# Antibody mutations against the co-chaperonin GroES

The target was co-chaperonin GroES from Bacteria candidate phyla: MTNKAQLTPLEDHILIEAIEEENKTRSGILLPDNKEKPSKGRVVAVGNGKILDNGNRAPIDVKVGDIVYFTKYAPDELDVDGTKYLVIKQSSILAKQ

The starting antibody Fv, with heavy (H:) and light (L:) chains each numbered sequentially, was: VH: EVQLQQSGAELVRPGALVKLSCKASGFKSTSGFDHWVKQRPEQGLELIGWIYPSTGATIYDPKFQDKASITADTSSNTAYLQLSSLTSEDTAVYYCARLDLSARFYWGQGTTLTVSS VL: DIKMTQSPSSMSASLGESVTITCKASRDISDFVSWYQQKPWKSPKTLIYYGKKLADGVPSRFSGSGSGQDYSLTISSLESDDTATYYCLQYLSTDVTFGSGTKLELK

In silico complex, binder last:
Amino acid sequence: MTNKAQLTPLEDHILIEAIEEENKTRSGILLPDNKEKPSKGRVVAVGNGKILDNGNRAPIDVKVGDIVYFTKYAPDELDVDGTKYLVIKQSSILAKQ
Amino acid sequence: EVQLQQSGAELVRPGALVKLSCKASGFKSTSGFDHWVKQRPEQGLELIGWIYPSTGATIYDPKFQDKASITADTSSNTAYLQLSSLTSEDTAVYYCARLDLSARFYWGQGTTLTVSS
Amino acid sequence: DIKMTQSPSSMSASLGESVTITCKASRDISDFVSWYQQKPWKSPKTLIYYGKKLADGVPSRFSGSGSGQDYSLTISSLESDDTATYYCLQYLSTDVTFGSGTKLELK
Repeated sequence: MTNKAQLTPLEDHILIEAIEEENKTRSGILLPDNKEKPSKGRVVAVGNGKILDNGNRAPIDVKVGDIVYFTKYAPDELDVDGTKYLVIKQSSILAKQ
Repeated sequence: EVQLQQSGAELVRPGALVKLSCKASGFKSTSGFDHWVKQRPEQGLELIGWIYPSTGATIYDPKFQDKASITADTSSNTAYLQLSSLTSEDTAVYYCARLDLSARFYWGQGTTLTVSS
Repeated sequence: DIKMTQSPSSMSASLGESVTITCKASRDISDFVSWYQQKPWKSPKTLIYYGKKLADGVPSRFSGSGSGQDYSLTISSLESDDTATYYCLQYLSTDVTFGSGTKLELK
């Protein structure tokens, strides 16, 4: 009944839900890791920007709903109430669409 | 088993306010983007806006910025669409739709709103 | 704002035939397209999502294809129950946008 956010990233952190890619078959055959293929996800929260030396905040270049690309090792995993989120700094996002 | 169940039909007068609901059940995750969509008779669909309930973030199509208010209650897995200052142009079927983590839309059954004097 | 140009606006076909409906996006949408069926007085039913994934319970005679800006829905072996209006939508952007629809009638 409220629009209250439950998880707010700090500074230049971005909260992402990964978009599922087929990394293994239904038969249980595990596909090899492909470290060079970027992962993608949809942004679900953004921070207010990194605090700069002059006290201002750097802008955040992505917004909620954007599709973003990043390397598999860039984000940290965060599990909140059974939901897995990816947390990443803006500088580690390769591209948005 | 996966279902979006919308509230019942509404018949209201111009100038009134109405609040429509969309209850999700059978989903493995409460994550997703809950959309509200308007369809006037024999016309296509137009987006009103959406909410991401886990963070409360919302987006509205500019045409509905001053007409609609979208909220959600995560404890009951229910999204709401409030429409204000109703006119005959608001007579339509309103659908909710959830975009889940697999990038699939699920549709509710629709709620008919009739604004008549 | 990403425009979806859907064609044709209507078509007629016979039982057992195959038909193809197209949508062109105003820019690359990277397979973020869904196709849905709507019958009169009924809610939309998702057929295809994420470009070519078949929704649960949808017959395999429905298929999606395309990439980039150009996407198609193919319905093979048409049945009488396929009389409906078919729509594409894109959901790459935060503003979801819809095609204008294709009304399919069986002869």

All structures and binding outcomes here are computed predictions, untested by experiment.

## Heavy- and light-chain loop contacts

The first mutant combined H:T55->I, L:F32->I and L:T94->S, and scored below the baseline, the starting design. H:T55 had hydrogen-bonded to the backbone of target V44, L:F32 had packed against target I19 and I67, and L:T94 had rested on target G65. Isoleucine lacks the hydroxyl of threonine, but the mutant had no reliable bound model, and no single mutation could be blamed.

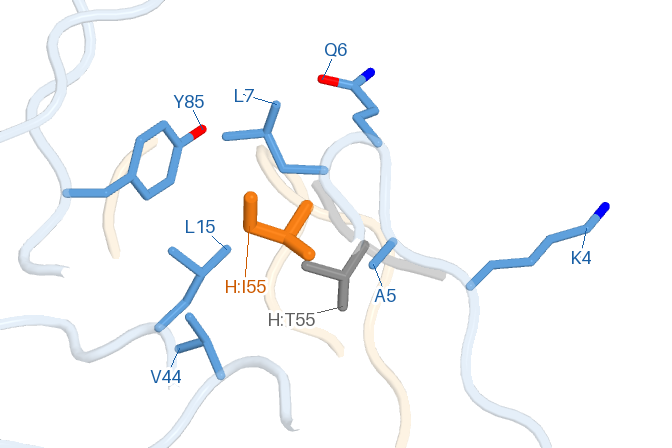
H:T55->I near target L7, L15 and V44, with the old side chain gray, the new one orange and target residues blue. Only one of the repeated predictions is pictured each time, with dashes for its possible hydrogen bonds; only those that persist from model to model count as bonds in the text.

H:L101->F was predicted to be neutral and was not kept. Both side chains in CDR-H3 lay against target E17, and H:T55 gained packing on V44. The larger ring apparently fitted without offering an advantage.

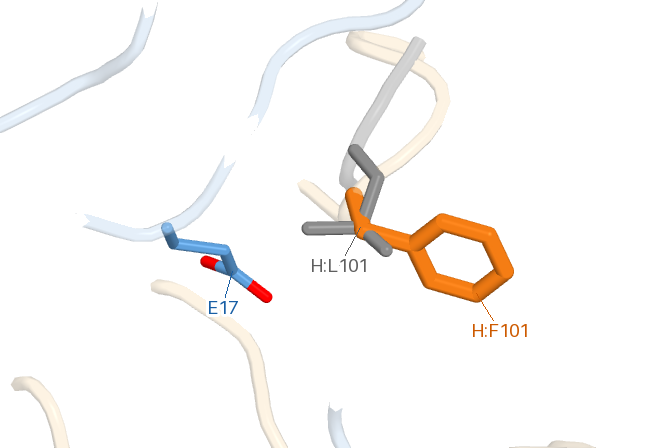
H:L101->F beside target E17.

With L:S30->Q, the antibody was predicted to bind worse. This CDR-L1 serine had hydrogen-bonded to Q97, the target's last residue, and the mutant could not be placed with confidence. Glutamine also forms hydrogen bonds, but may have been too long for this one.

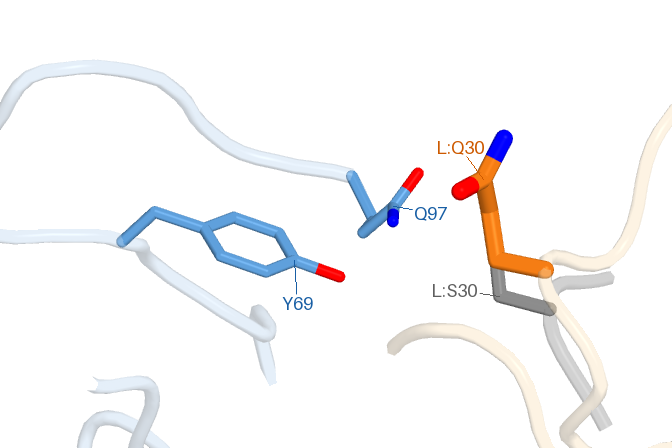
L:S30->Q with target Y69 and Q97.

H:S54->Y scored level with the baseline and was set aside. The CDR-H2 serine had only grazed target A5, Q6 and Y85, whereas tyrosine packed against Q6 and L7. Added contact alone did not ensure a better prediction.

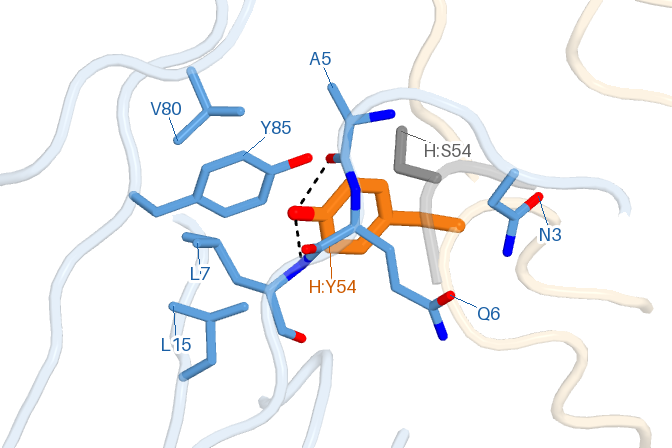
H:S54->Y near target A5, Q6, L7 and Y85.

## Around target E17, R42 and V64

H:S31->D was computed to be unfavorable. The CDR-H1 serine had hydrogen-bonded to target E17, and no dependable complex emerged with aspartate. Repulsion between two neighboring carboxylates was a plausible cause.

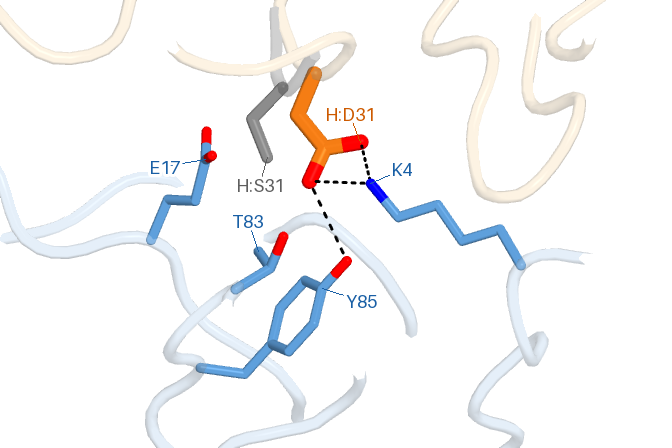
H:S31->D near target E17, T83 and Y85.

Together, H:F33->Y, H:Y52->F and L:F32->M were predicted to be deleterious. H:F33 had packed on target R42 and V44, H:Y52 had packed on E17 and V44 and hydrogen-bonded to E17, and L:F32 had covered I19 and I67. With three aromatic contacts altered and the binding mode uncertain, their effects could not be separated.

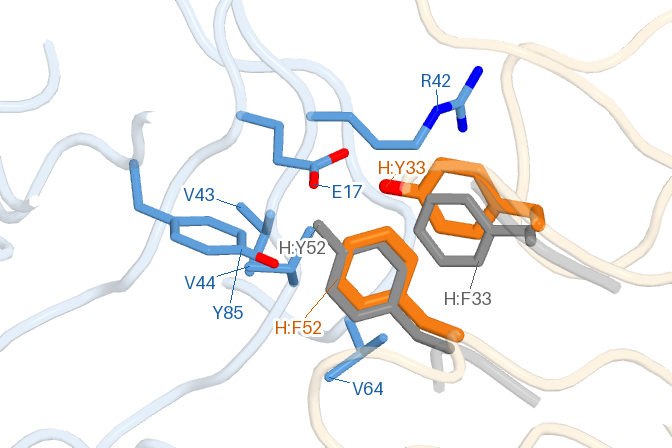
H:F33->Y and H:Y52->F around target E17, R42 and V44.

H:W50->Y left predicted binding about the same, so tryptophan stayed. Its ring had packed against V64 in a target loop, while tyrosine hydrogen-bonded to that residue's backbone. The polar contact seemed to compensate for the lost packing.

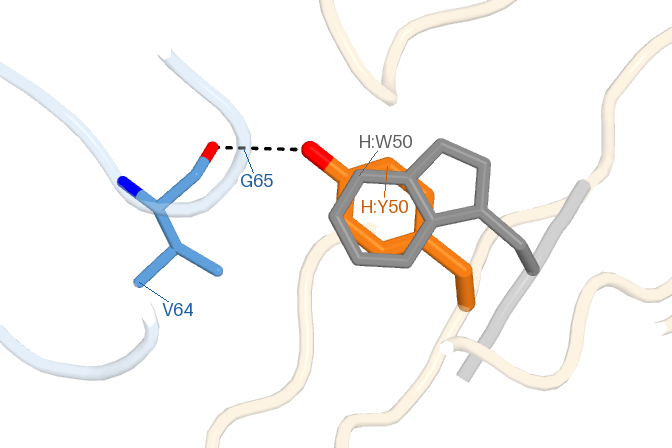
H:W50->Y with target V64 and G65.

The mutant carrying H:L99->R, H:S102->A and L:Y50->L scored below the baseline. H:L99 had only brushed target R42, H:S102 had no consistent contact, and L:Y50 had hydrogen-bonded to target K40. Leucine could not make that side-chain bond, and arginine may have brought positive charge too near R42. Without a trustworthy model, neither explanation could be checked.

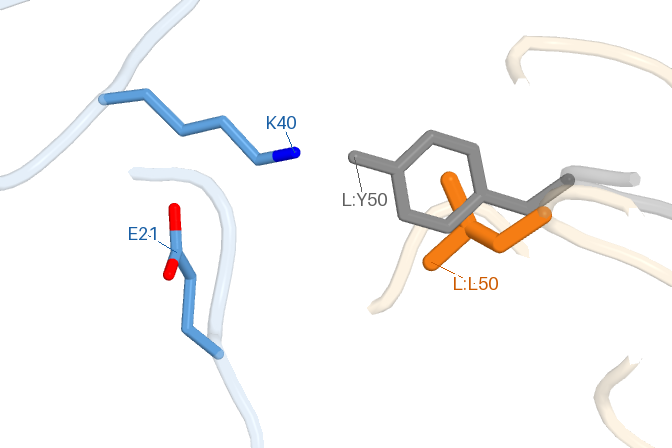
L:Y50->L near target E21 and K40.

## The aromatic residues facing target V44 and I67

On its own, H:F33->Y was predicted to bind worse. The phenylalanine had lain against R42 and V44 on a target strand, and adding just a hydroxyl left the complex poorly defined. That group may have been crowded, or buried without a partner.

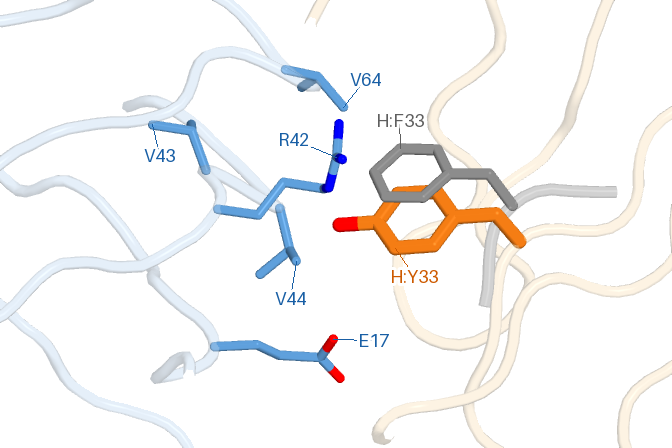
H:F33->Y near target E17, R42 and V44.

H:Y52->F alone was computed to be unfavorable and gave no convincing bound arrangement. It kept the ring that had packed on target E17 and V44 but removed the hydroxyl, suggesting that the hydrogen bond to E17 mattered.

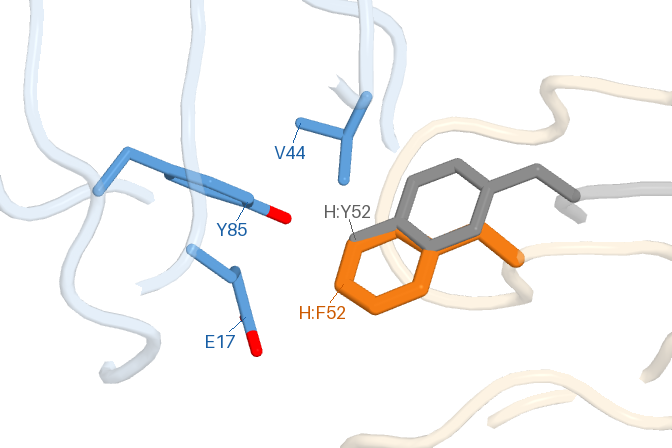
H:Y52->F with target E17, V44 and Y85.

H:F33->L was predicted to be deleterious. Leucine was still hydrophobic, yet the model no longer settled on a clear binding mode. Taken with the tyrosine result, this suggested that target R42 and V44 suited a flat ring with no polar tip.

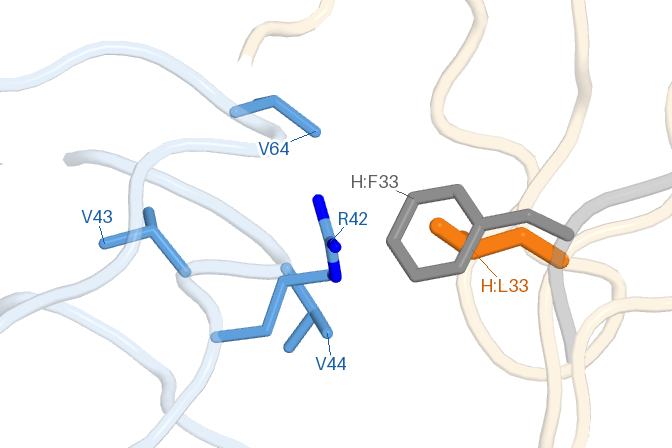
H:F33->L near target R42, V43 and V44.

L:F32->L scored below the baseline, its placement on the target uncertain. The phenylalanine had spanned target I19 and I67, which leucine probably covered less well. The earlier isoleucine and methionine mutants fitted this reading, though both carried other mutations.

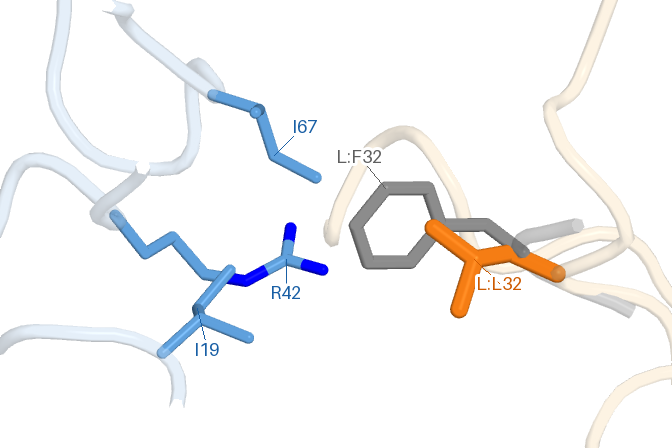
L:F32->L with target I19, R42 and I67.

## CDR-H3 beside target E17 and I19

H:L101->P was predicted to be beneficial and became the baseline. Proline packed on target E17 just as leucine and phenylalanine had, so the contacts did not explain the gain. Its ring restricts the backbone and may have held CDR-H3 in a suitable shape.

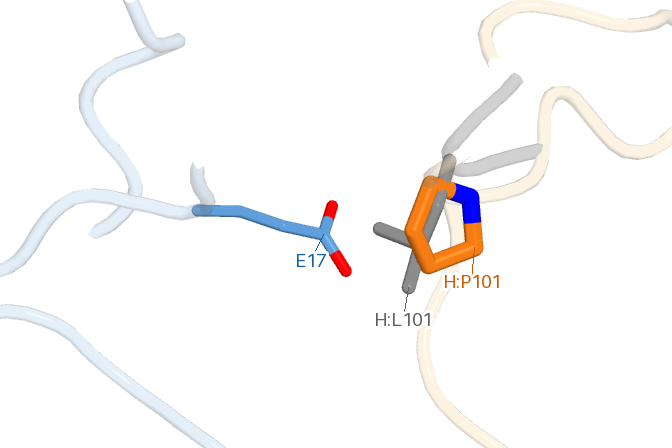
H:L101->P beside target E17.

Adding H:A103->Q gave a mutant that scored far above the baseline and replaced it. Alanine had made no lasting contact, whereas glutamine packed against I19 in a target loop. Its longer side chain probably filled unused space, with the methylene groups suiting isoleucine and the amide able to stay hydrated.

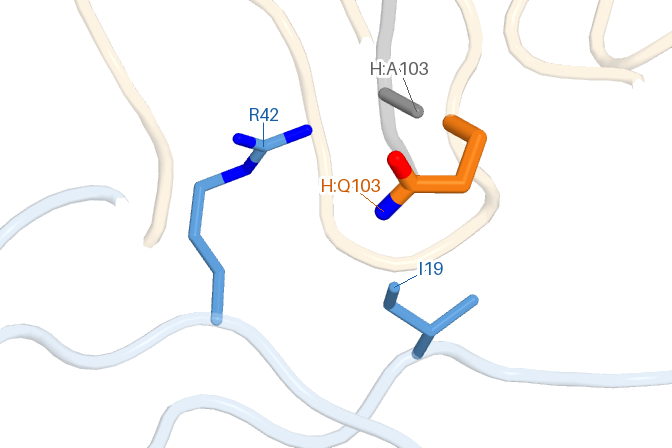
H:A103->Q with target I19 and R42.

## CDR-H1 and CDR-H2 near target T83 and Y85

The combination of H:T30->S, H:Y52->T and L:S30->G was predicted to bind worse than this baseline. Position H:30 lost its faint contact with target T83, and glycine at L:30 merely grazed Q97, where serine had hydrogen-bonded. Threonine at H:52 kept the packing on V44 but lost both interactions with E17. H:S54 picked up a hydrogen bond to E17, while H:P101 stopped packing there. The outcome agreed with the earlier H:Y52 and L:S30 mutants without isolating either position.

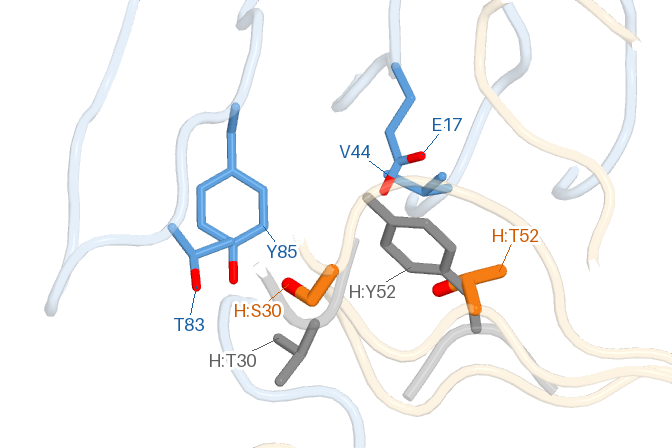
H:Y52->T and H:T30->S with target E17, V44, T83 and Y85.

The combination of H:T30->G, H:S54->G and L:T94->P was computed to be favorable and was carried forward. H:G30 formed a backbone-to-backbone hydrogen bond with target G82, replacing a slight touch on T83. H:G54 formed another with target L7, where serine in this baseline had packed on Y85. L:P94 kept threonine's contact with G65. Elsewhere, H:T55 gained packing on target A45 and L:L92 lost it on I67. Glycine's small size and flexibility may have let the main chains meet, but the gain belonged to the three mutations together.

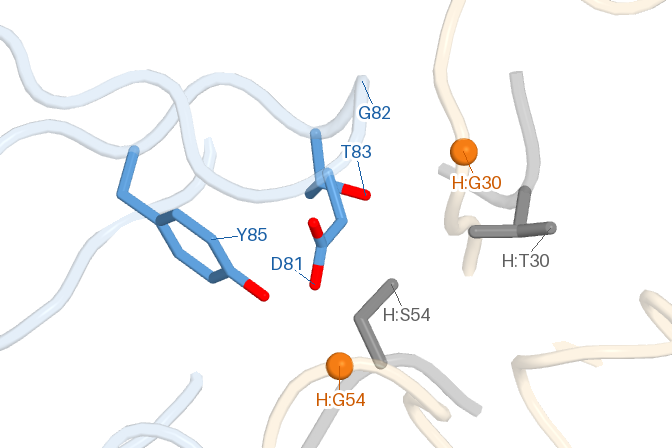
H:S54->G and H:T30->G near target D81, G82, T83 and Y85.

H:S31->G was predicted to be neutral and was not adopted. In this baseline, the serine packed on target T83 and hydrogen-bonded to it through its own backbone. Glycine only skimmed E17 and T83, but neighboring H:G32 gained a backbone hydrogen bond to E17, perhaps offsetting the loss. The earlier aspartate result thus seemed to reflect an unwelcome charge more than a need for serine.

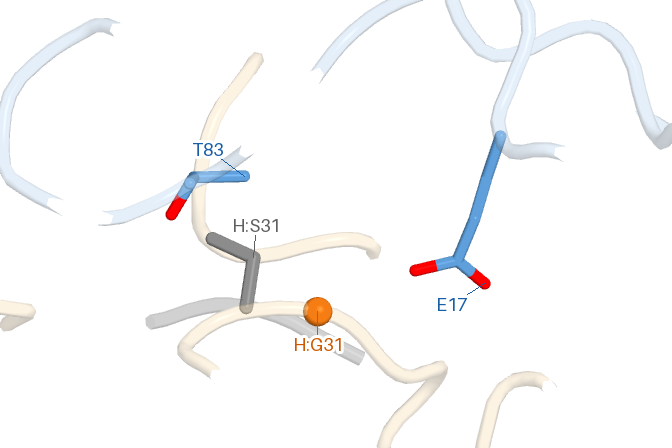
H:S31->G with target E17 and T83.

## The whole interface

The best design carried H:T30->G, H:S54->G, H:L101->P, H:A103->Q and L:T94->P. It was predicted to bind far better than the start, with a confidently modelled interface.

Its sequence was: VH: EVQLQQSGAELVRPGALVKLSCKASGFKSGSGFDHWVKQRPEQGLELIGWIYPGTGATIYDPKFQDKASITADTSSNTAYLQLSSLTSEDTAVYYCARLDPSQRFYWGQGTTLTVSS VL: DIKMTQSPSSMSASLGESVTITCKASRDISDFVSWYQQKPWKSPKTLIYYGKKLADGVPSRFSGSGSGQDYSLTISSLESDDTATYYCLQYLSPDVTFGSGTKLELK

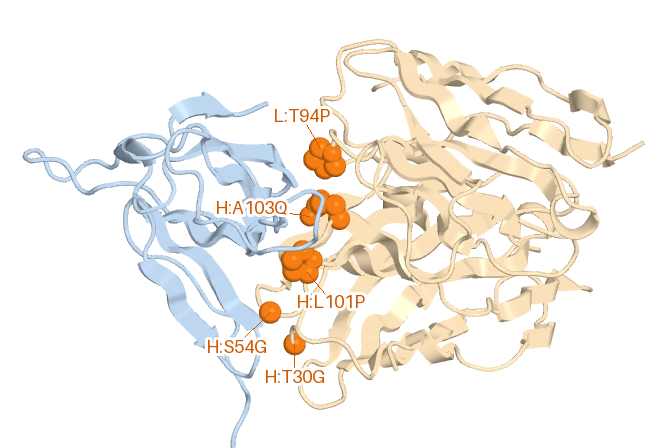
The final complex, with the target pale blue, the binder pale orange and side chains that differ from the start as orange spheres.

The predictions favored a core of three aromatics: phenylalanine at H:33 against target R42 and V44, tyrosine at H:52 with its hydroxyl available to E17, and phenylalanine at L:32 over I19 and I67. Short, polar L:S30 suited target Q97. The hydrogen bonds from H:T55 to V44 and L:Y50 to K40 looked worth keeping, although neither residue was mutated alone.

The largest predicted gain came from glutamine at H:103 reaching target I19. Proline was preferred at H:101, where it packed on E17 and, in the best design, also formed a backbone hydrogen bond with E20. Glycines at H:30 and H:54, bonded to the target backbone, were favored as a set with L:P94. Position H:50 accepted either tryptophan or tyrosine against V64.

The predictions argued against an acidic side chain at H:31 near E17, a longer one at L:30, leucine in place of either core phenylalanine, and adding a hydroxyl at H:33 or removing the one at H:52.